User: An arginine on a glycine-rich loop stands out in this site on fungal riboflavin kinase, the target of a 76-residue minibinder.

Target: MARPDTVIPDKPESPYPIVQDSVVVSGFGRGSSELGIPTANIPINDDLNQLETGIYYGWCQLKPCTLPDECKTRTNGREVIYNHGKNLRNDDLKVLPMVMSIGWNPFYHLKEKAAEVHIMHKFDDFFYGAQIKFNVLGYIRPELDYTTKEALIEDINLDIKIALEALDRDAYQTYKDL

Starting binder: MKKTYRAPIEFKGLSLNLALVLTNVDDPDETVTFVLDPVENEDGELDFEAEDYEGDVDVLSVRVENGTITVEVEEL

Co-folded model of the target and the binder:
């Protein structure tokens, strides 16, 4: 299926905003930051599970949590450190633009969707276990299948461009009060 | 016992990580879900490593050919 044209409303329309208060978790794998676009996983819930699969946009804000580091070991012996965002800097804690993917993931049961967020900001470290507050303000496109990394990255870059243009509009700016 | 599983590559969402249902090449009713992390091979091409998977197996190889992932395992 080819990428359809995106039409962004002048202001968020029903059912938006969808406001969430959640936590950054490790998804499957190491994430795409090593070879692609960095993402953070968000646990699915009833509100997010009701969304159509696809790409969405909105505002988000991270908050560190004061908890001891946790180390989780994956099946292949690799370790994931949950530092709860303690190394996040002041600039990392601002309200930031994001895109979010809602999709089906066969590993986590077919009746449950999965959520990934790309925050449009460069971070120095991982922040698994940090709190994240965000709103979903609109829809960009349906979920598509890509056979190459170049095709996927090209469309993600277009998603980012569309999201930033939409969020720059006055009606969307008023939602930065997370 | 060695088994071979296969499926076409499908990237979705925002990530190069794959969670794919692969089918046993000798038994189309048998499937196993693999979590595959992207890596670069020695030629700089996109390849994958198995991160997580169903079953009590050793992963012997993961390879990409013509947009298809093939995983060979040995059951423990």
């Amino acid at each position: 299926m080819a990428r359809p044209d995106t039409v962004i409303p002048d202001k968020p329309e029903s059912p938006y905003p969808i406001v969430q208060d959640s936590v950054v978790v490790s998804g499957f794998g190491r994430g795409s930051s090593e070879l692609g676009i960095p993402t953070a996983n968000i646990p699915i819930n009833d509100d997010l599970n009701q969304l159509e699969t696809g790409i969405y946009y909105g505002w988000c804000q991270l908050k560190p949590c004061t908890l001891p580091d946790e180390c989780k070991t994956r099946t292949n012996g690799r370790e994931v450190i949950y530092n709860h965002g303690k190394n996040l800097r002041n600039d990392d804690l601002k309200v930031l633009p994001m895109v979010m993917s809602i999709g089906w993931n066969p590993f986590y049961h077919l009746k449950e969707k999965a959520a990934e967020v790309h925050i449009m900001h460069k971070f120095d470290d991982f922040f698994y276990g940090a709190q994240i507050k965000f709103n979903v303000l609109g829809y960009i496109r349906p979920e598509l299948d890509y056979t190459t990394k170049e095709a996927l990255i090209e469309d993600i870059n277009l998603d980012i461009k569309i999201a930033l243009e939409a969020l720059d509009r006055d009606a969307y700016q008023t939602y930065k009060d997370l | 016992m060695k088994k071979t599983y296969r499926a076409p590559i499908e990237f979705k969402g925002l990530s190069l990580n794959l969670a794919l249902v692969l089918t046993n090449v000798d038994d189309p009713d048998e499937t196993v879900t693999f979590v595959l992390d992207p890596v670069e091979n020695e030629d700089g091409e996109l390849d994958f490593e198995a991160e997580d998977y169903e079953g009590d197996v050793d992963v012997l190889s993961v390879r990409v050919e013509n947009g298809t992932i093939t995983v060979e395992v040995e059951e423990l």

How do the two meet?

Advisor: That arginine, R30, faces acidic residues on the binder's strands, while a binder loop reaches the target's strands and a helix. All structures here are computer models, and every effect on binding is predicted from them rather than measured. Each round mutates the template, the best binder so far.

User: What happens with G13V, N17D and L18I together?

Advisor: G13 and N17 only graze the target, near L152 and R30 respectively, and L18 has no lasting contact. The variant is predicted to bind far more weakly and cannot be placed reliably. Valine may crowd the binder's loop, but the three effects cannot be separated.

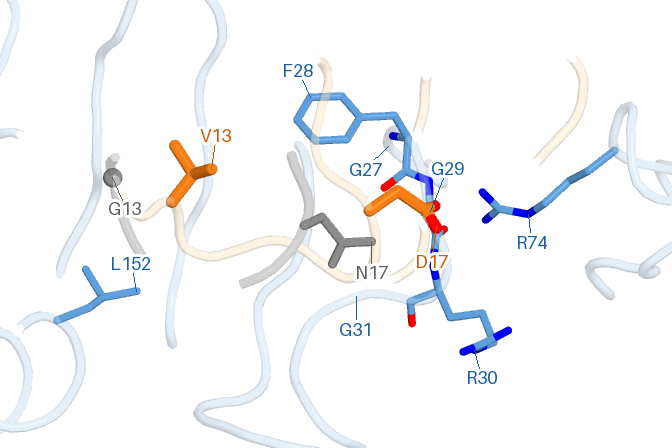
N17D and G13V overlaid on the template near target G29, R30 and L152, with old side chains gray, new ones orange and target residues blue. Throughout, dashed lines are the polar contacts of just the one model drawn; the description keeps to bonds found in a majority of the models.

User: And E54D?

Advisor: E54, in a loop, brushes target F107. Predicted affinity falls steeply, with no dependable binding geometry. So faint a contact does not explain the loss.

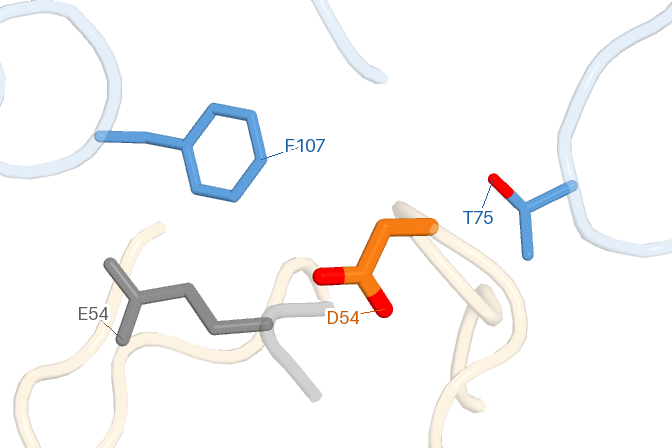
E54D overlaid on the template near target T75 and F107.

User: What about L14I?

Advisor: Loop residue L14 nestles against target I55, V99, M100, S101 and I156, and its backbone hydrogen-bonds to E116. The variant ranks far lower. Its placement is uncertain, but isoleucine branches closer to the backbone and may fit this largely hydrophobic pocket poorly.

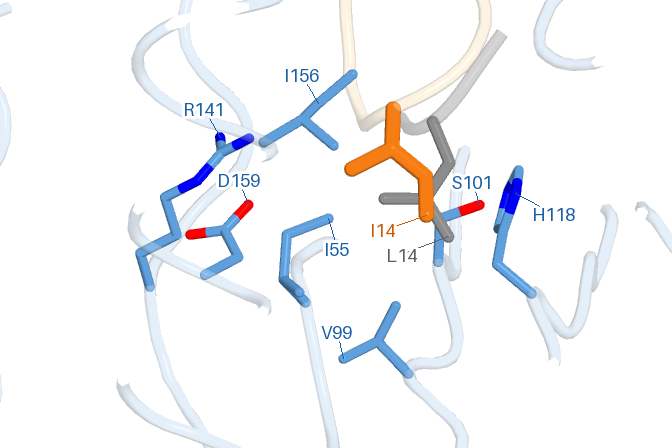
L14I among target I55, V99, S101 and I156.

User: What does E49K do?

Advisor: E49, on strand 4, forms salt bridges with target R30 and R78. The mutant is expected to be a much weaker binder, and no clear complex emerges. In this template, turning attraction to those arginines into repulsion is the likely cost.

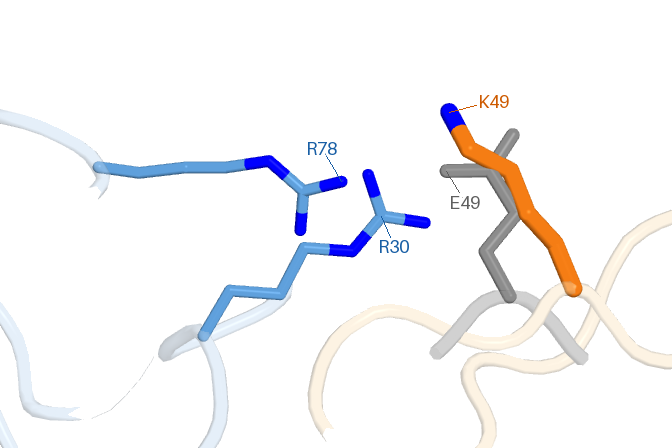
E49K beside target R30 and R78.

User: How does K12I fare?

Advisor: K12, in the loop, lies against target E143 and pairs with D145. Isoleucine comes out far behind in the prediction. Its contacts are unresolved, but it offers this acidic patch no complementary charge, which probably matters.

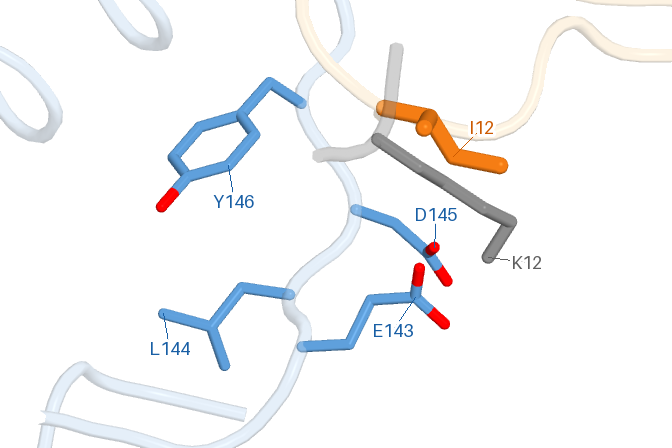
K12I overlaid on the template near target E143 and D145.

User: And P38D?

Advisor: P38, on strand 3, rests on target L35. Predicted affinity falls sharply, leaving no trustworthy arrangement. A carboxylate is presumably a poor partner for leucine.

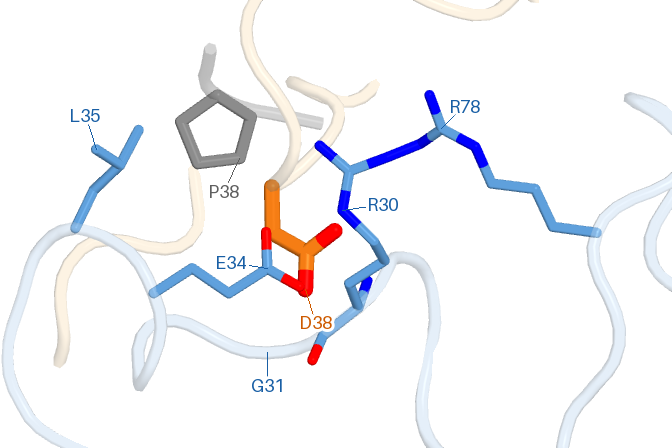
P38D overlaid on the template near target R30, E34 and L35.

User: What about P38T?

Advisor: This replaces the same proline against target L35. It too ranks far lower, without a settled position. Since a neutral replacement also suffers, proline's ring or backbone restraint may be what counts.

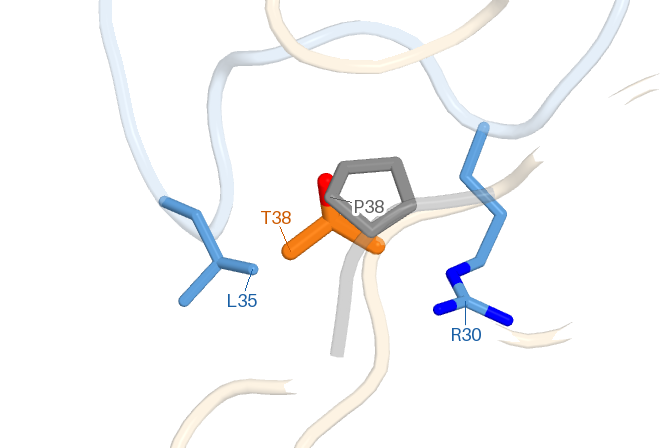
P38T overlaid on the template near target R30 and L35.

User: Suppose K12R, T33V and D52A come together?

Advisor: K12 pairs with target D145. On the strands, T33 and D52 touch target F107, and D52 hydrogen-bonds to T75. The combination is predicted to bind much more weakly. No reliable structure shows whether arginine's bulk, the missing hydrogen bond or something else is responsible.

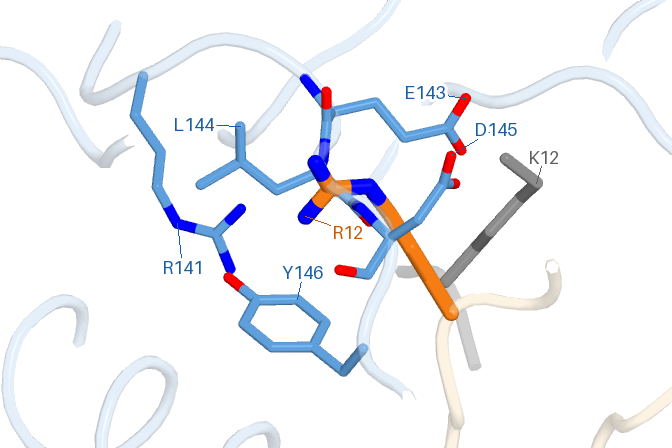
K12R overlaid on the template near target E143 and D145.

User: What does I9W do?

Advisor: I9, in the loop, skims target Y146 and T147. Tryptophan comes out far behind in the prediction, with its location unclear. The large ring might disturb the neighbouring loop contacts.

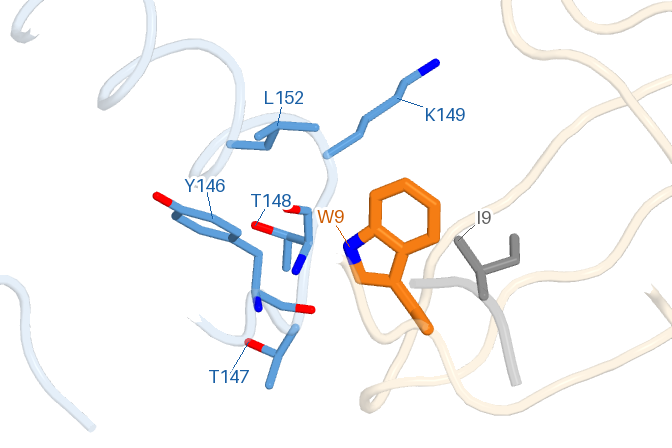
I9W near target Y146, T147 and T148.

User: And L14F?

Advisor: L14 occupies the pocket lined by target V99, M100 and I156. Phenylalanine ranks far lower and yields no convincing fit. Together with L14I, this suggests that the pocket selects for shape as well as hydrophobicity.

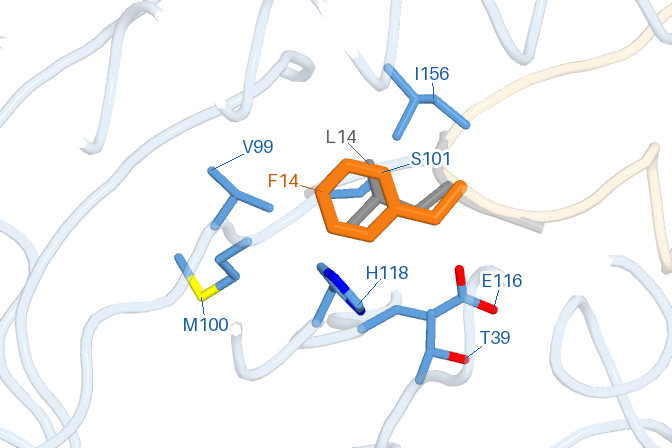
L14F among target T39, V99, M100 and I156.

User: What about a round with N17T, A19M and E49K?

Advisor: N17 grazes the target's R30 loop, A19 on strand 2 touches target P106, and E49 bridges target R30 and R78. This variant is predicted to bind more tightly and becomes the template, carrying all three mutations forward.

M19 reaches target F28 as well as P106, while T17 only brushes G29. K49 sits near the like-charged R30. Elsewhere, binder D52 gains contact with target N76, but binder D37 and E51 lose their salt bridges to R30 and R74 respectively. Methionine's longer nonpolar chain may outweigh these costs. E49K alone ranks far lower, so its companions seem to compensate, though neither is tested separately.

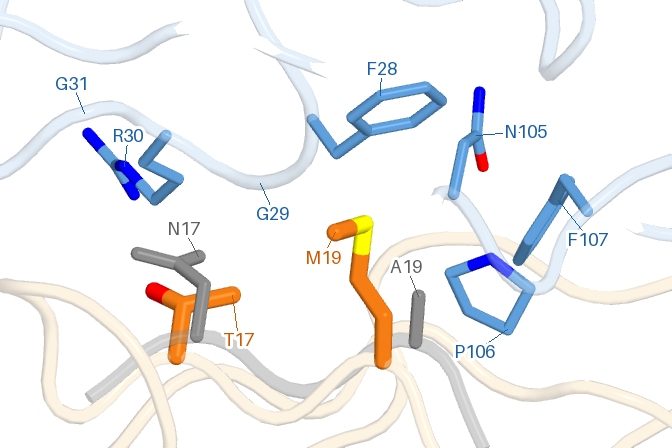
A19M and N17T near target F28, G29 and P106.

User: How about F11Q, L46F and K49Q?

Advisor: F11 lies along target Y146 through K149 and against L152, sharing a backbone hydrogen bond with Y146. L46 touches target K149, and K49 is near R30. Predicted affinity falls a long way, and the binding mode is unresolved. Losing F11's broad aromatic contact is a plausible but unisolated cause.

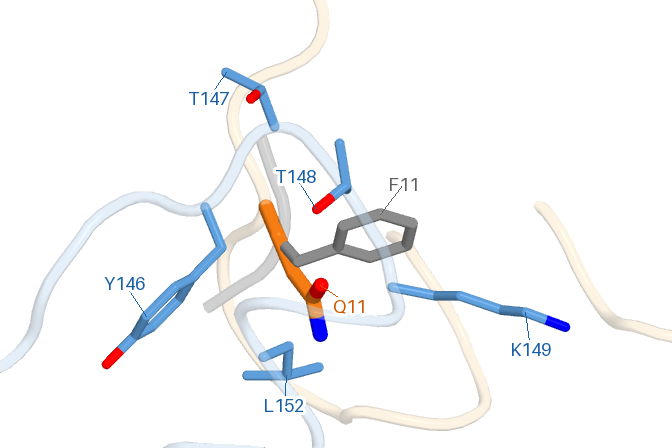
F11Q overlaid on the template near target Y146, K149 and L152.

User: And S15V?

Advisor: S15, in the loop, makes glancing contact with target E116 and L152. The mutant is expected to be a far weaker binder, with no secure placement. The contacts offer little explanation, though valine might distort the loop beside binder L14.

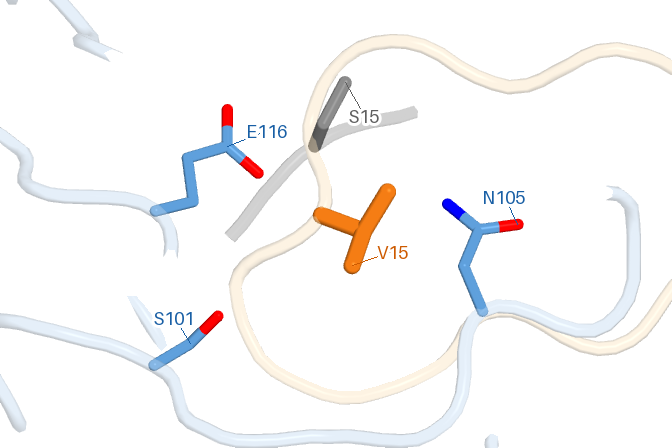
S15V near target S101, N105 and E116.

User: What happens with K12Y, E40R and Y53L?

Advisor: K12 pairs with target D145, while on the strands E40 has no steady partner and Y53 brushes target F107. The trio ranks far lower and gives no credible complex. Every replacement of K12 has fared badly, hinting that lysine suits this spot, although only K12I tests it alone.

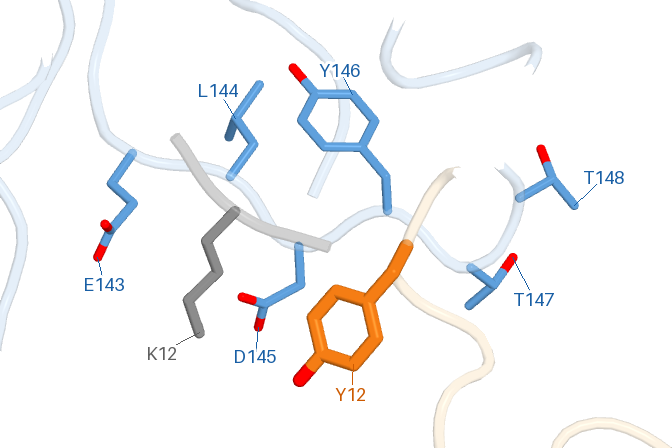
K12Y overlaid on the template near target E143, D145 and Y146.

User: What does E10K do?

Advisor: E10, in the loop, sits close to another negative charge, target D145. Predicted affinity rises, and K10 joins the template. The lysine lies against D145, so relief of charge repulsion is the likely reason, even without a modelled salt bridge.

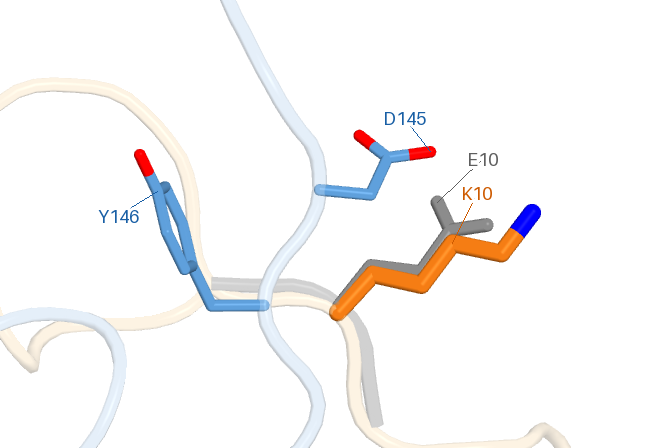
E10K beside target D145 and Y146.

User: And E30D, T33V and E51D?

Advisor: On strand 3, binder E30 has no lasting contact and T33 touches target P106 and F107. On strand 4, E51 forms salt bridges with target R74 and R78 and a backbone hydrogen bond to N76. Predicted affinity is about unchanged, so the template stays.

D30 remains unengaged and V33 keeps the same partners. D51 retains the salt bridges and adds hydrogen bonds to target N76 and the backbone of G29. Such bonds may merely replace bonds to water, or the mutations may offset one another.

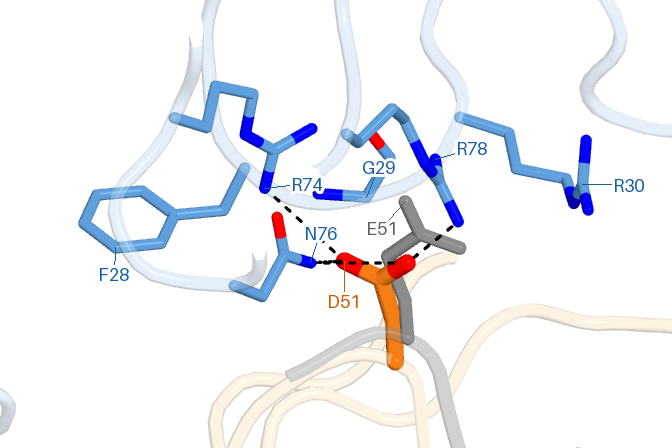
E51D among target G29, R74, N76 and R78.

User: What about I9Y, G13V and M19T?

Advisor: I9 and G13 touch the target only lightly, whereas M19 covers target F28, P106 and F107. The variant comes out far behind in the prediction and cannot be positioned with confidence. Threonine lacks methionine's reach, but G13V and an aromatic residue at position 9 also appear in earlier losses, so any of them could contribute.

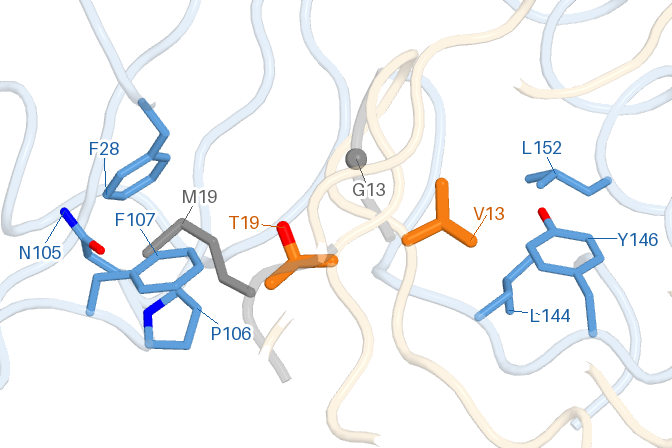
G13V and M19T with target F28, P106, F107 and L152.

User: And L46F by itself?

Advisor: L46, on strand 4, leans on target K149. The mutant is predicted to bind more weakly and is not kept. F46 still meets K149, but binder L14 loses contact with target T39, and M19 with target F107. The larger ring may shift the binder enough to loosen packing elsewhere.

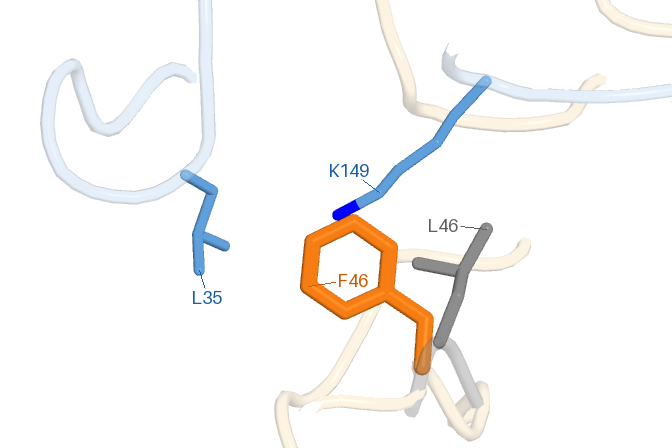
L46F near target L35 and K149.

User: Which design is best overall?

Advisor: The template carrying E10K, N17T, A19M and E49K, which is predicted to bind far more tightly than the starting binder.

Its sequence: MKKTYRAPIKFKGLSLTLMLVLTNVDDPDETVTFVLDPVENEDGELDFKAEDYEGDVDVLSVRVENGTITVEVEEL

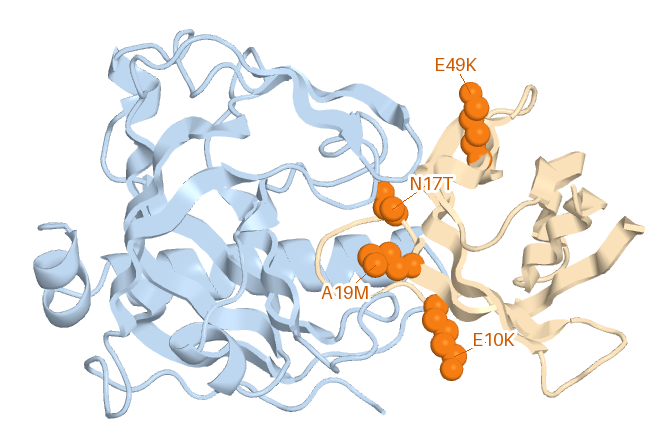
The whole final complex, with the target pale blue, the binder pale orange and side chains that differ from the start as orange spheres.

User: What does this target want from a binder?

Advisor: The predictions favor a loop with F11 lying along the target's Y146 segment, leucine at 14 in the pocket by target V99 and I156, and lysines at 10 and 12 facing the acidic D145.

On the strands, they favor proline at 38 against target L35 and leucine at 46 against target K149. The best design also covers the target's F28, P106 and F107 patch with nonpolar M19 and V35, though methionine's own contribution is inferred. Binder D37 hydrogen-bonds to the backbone of target R30, and either acidic side chain at 51 can pair with target R74 and R78.

The predictions argue against reshaping L14, putting valine beside it, adding aromatic bulk at 9 or 46, shortening E54, or reversing the charge at 49 on its own. Even positions that hardly touch the target can be costly to change.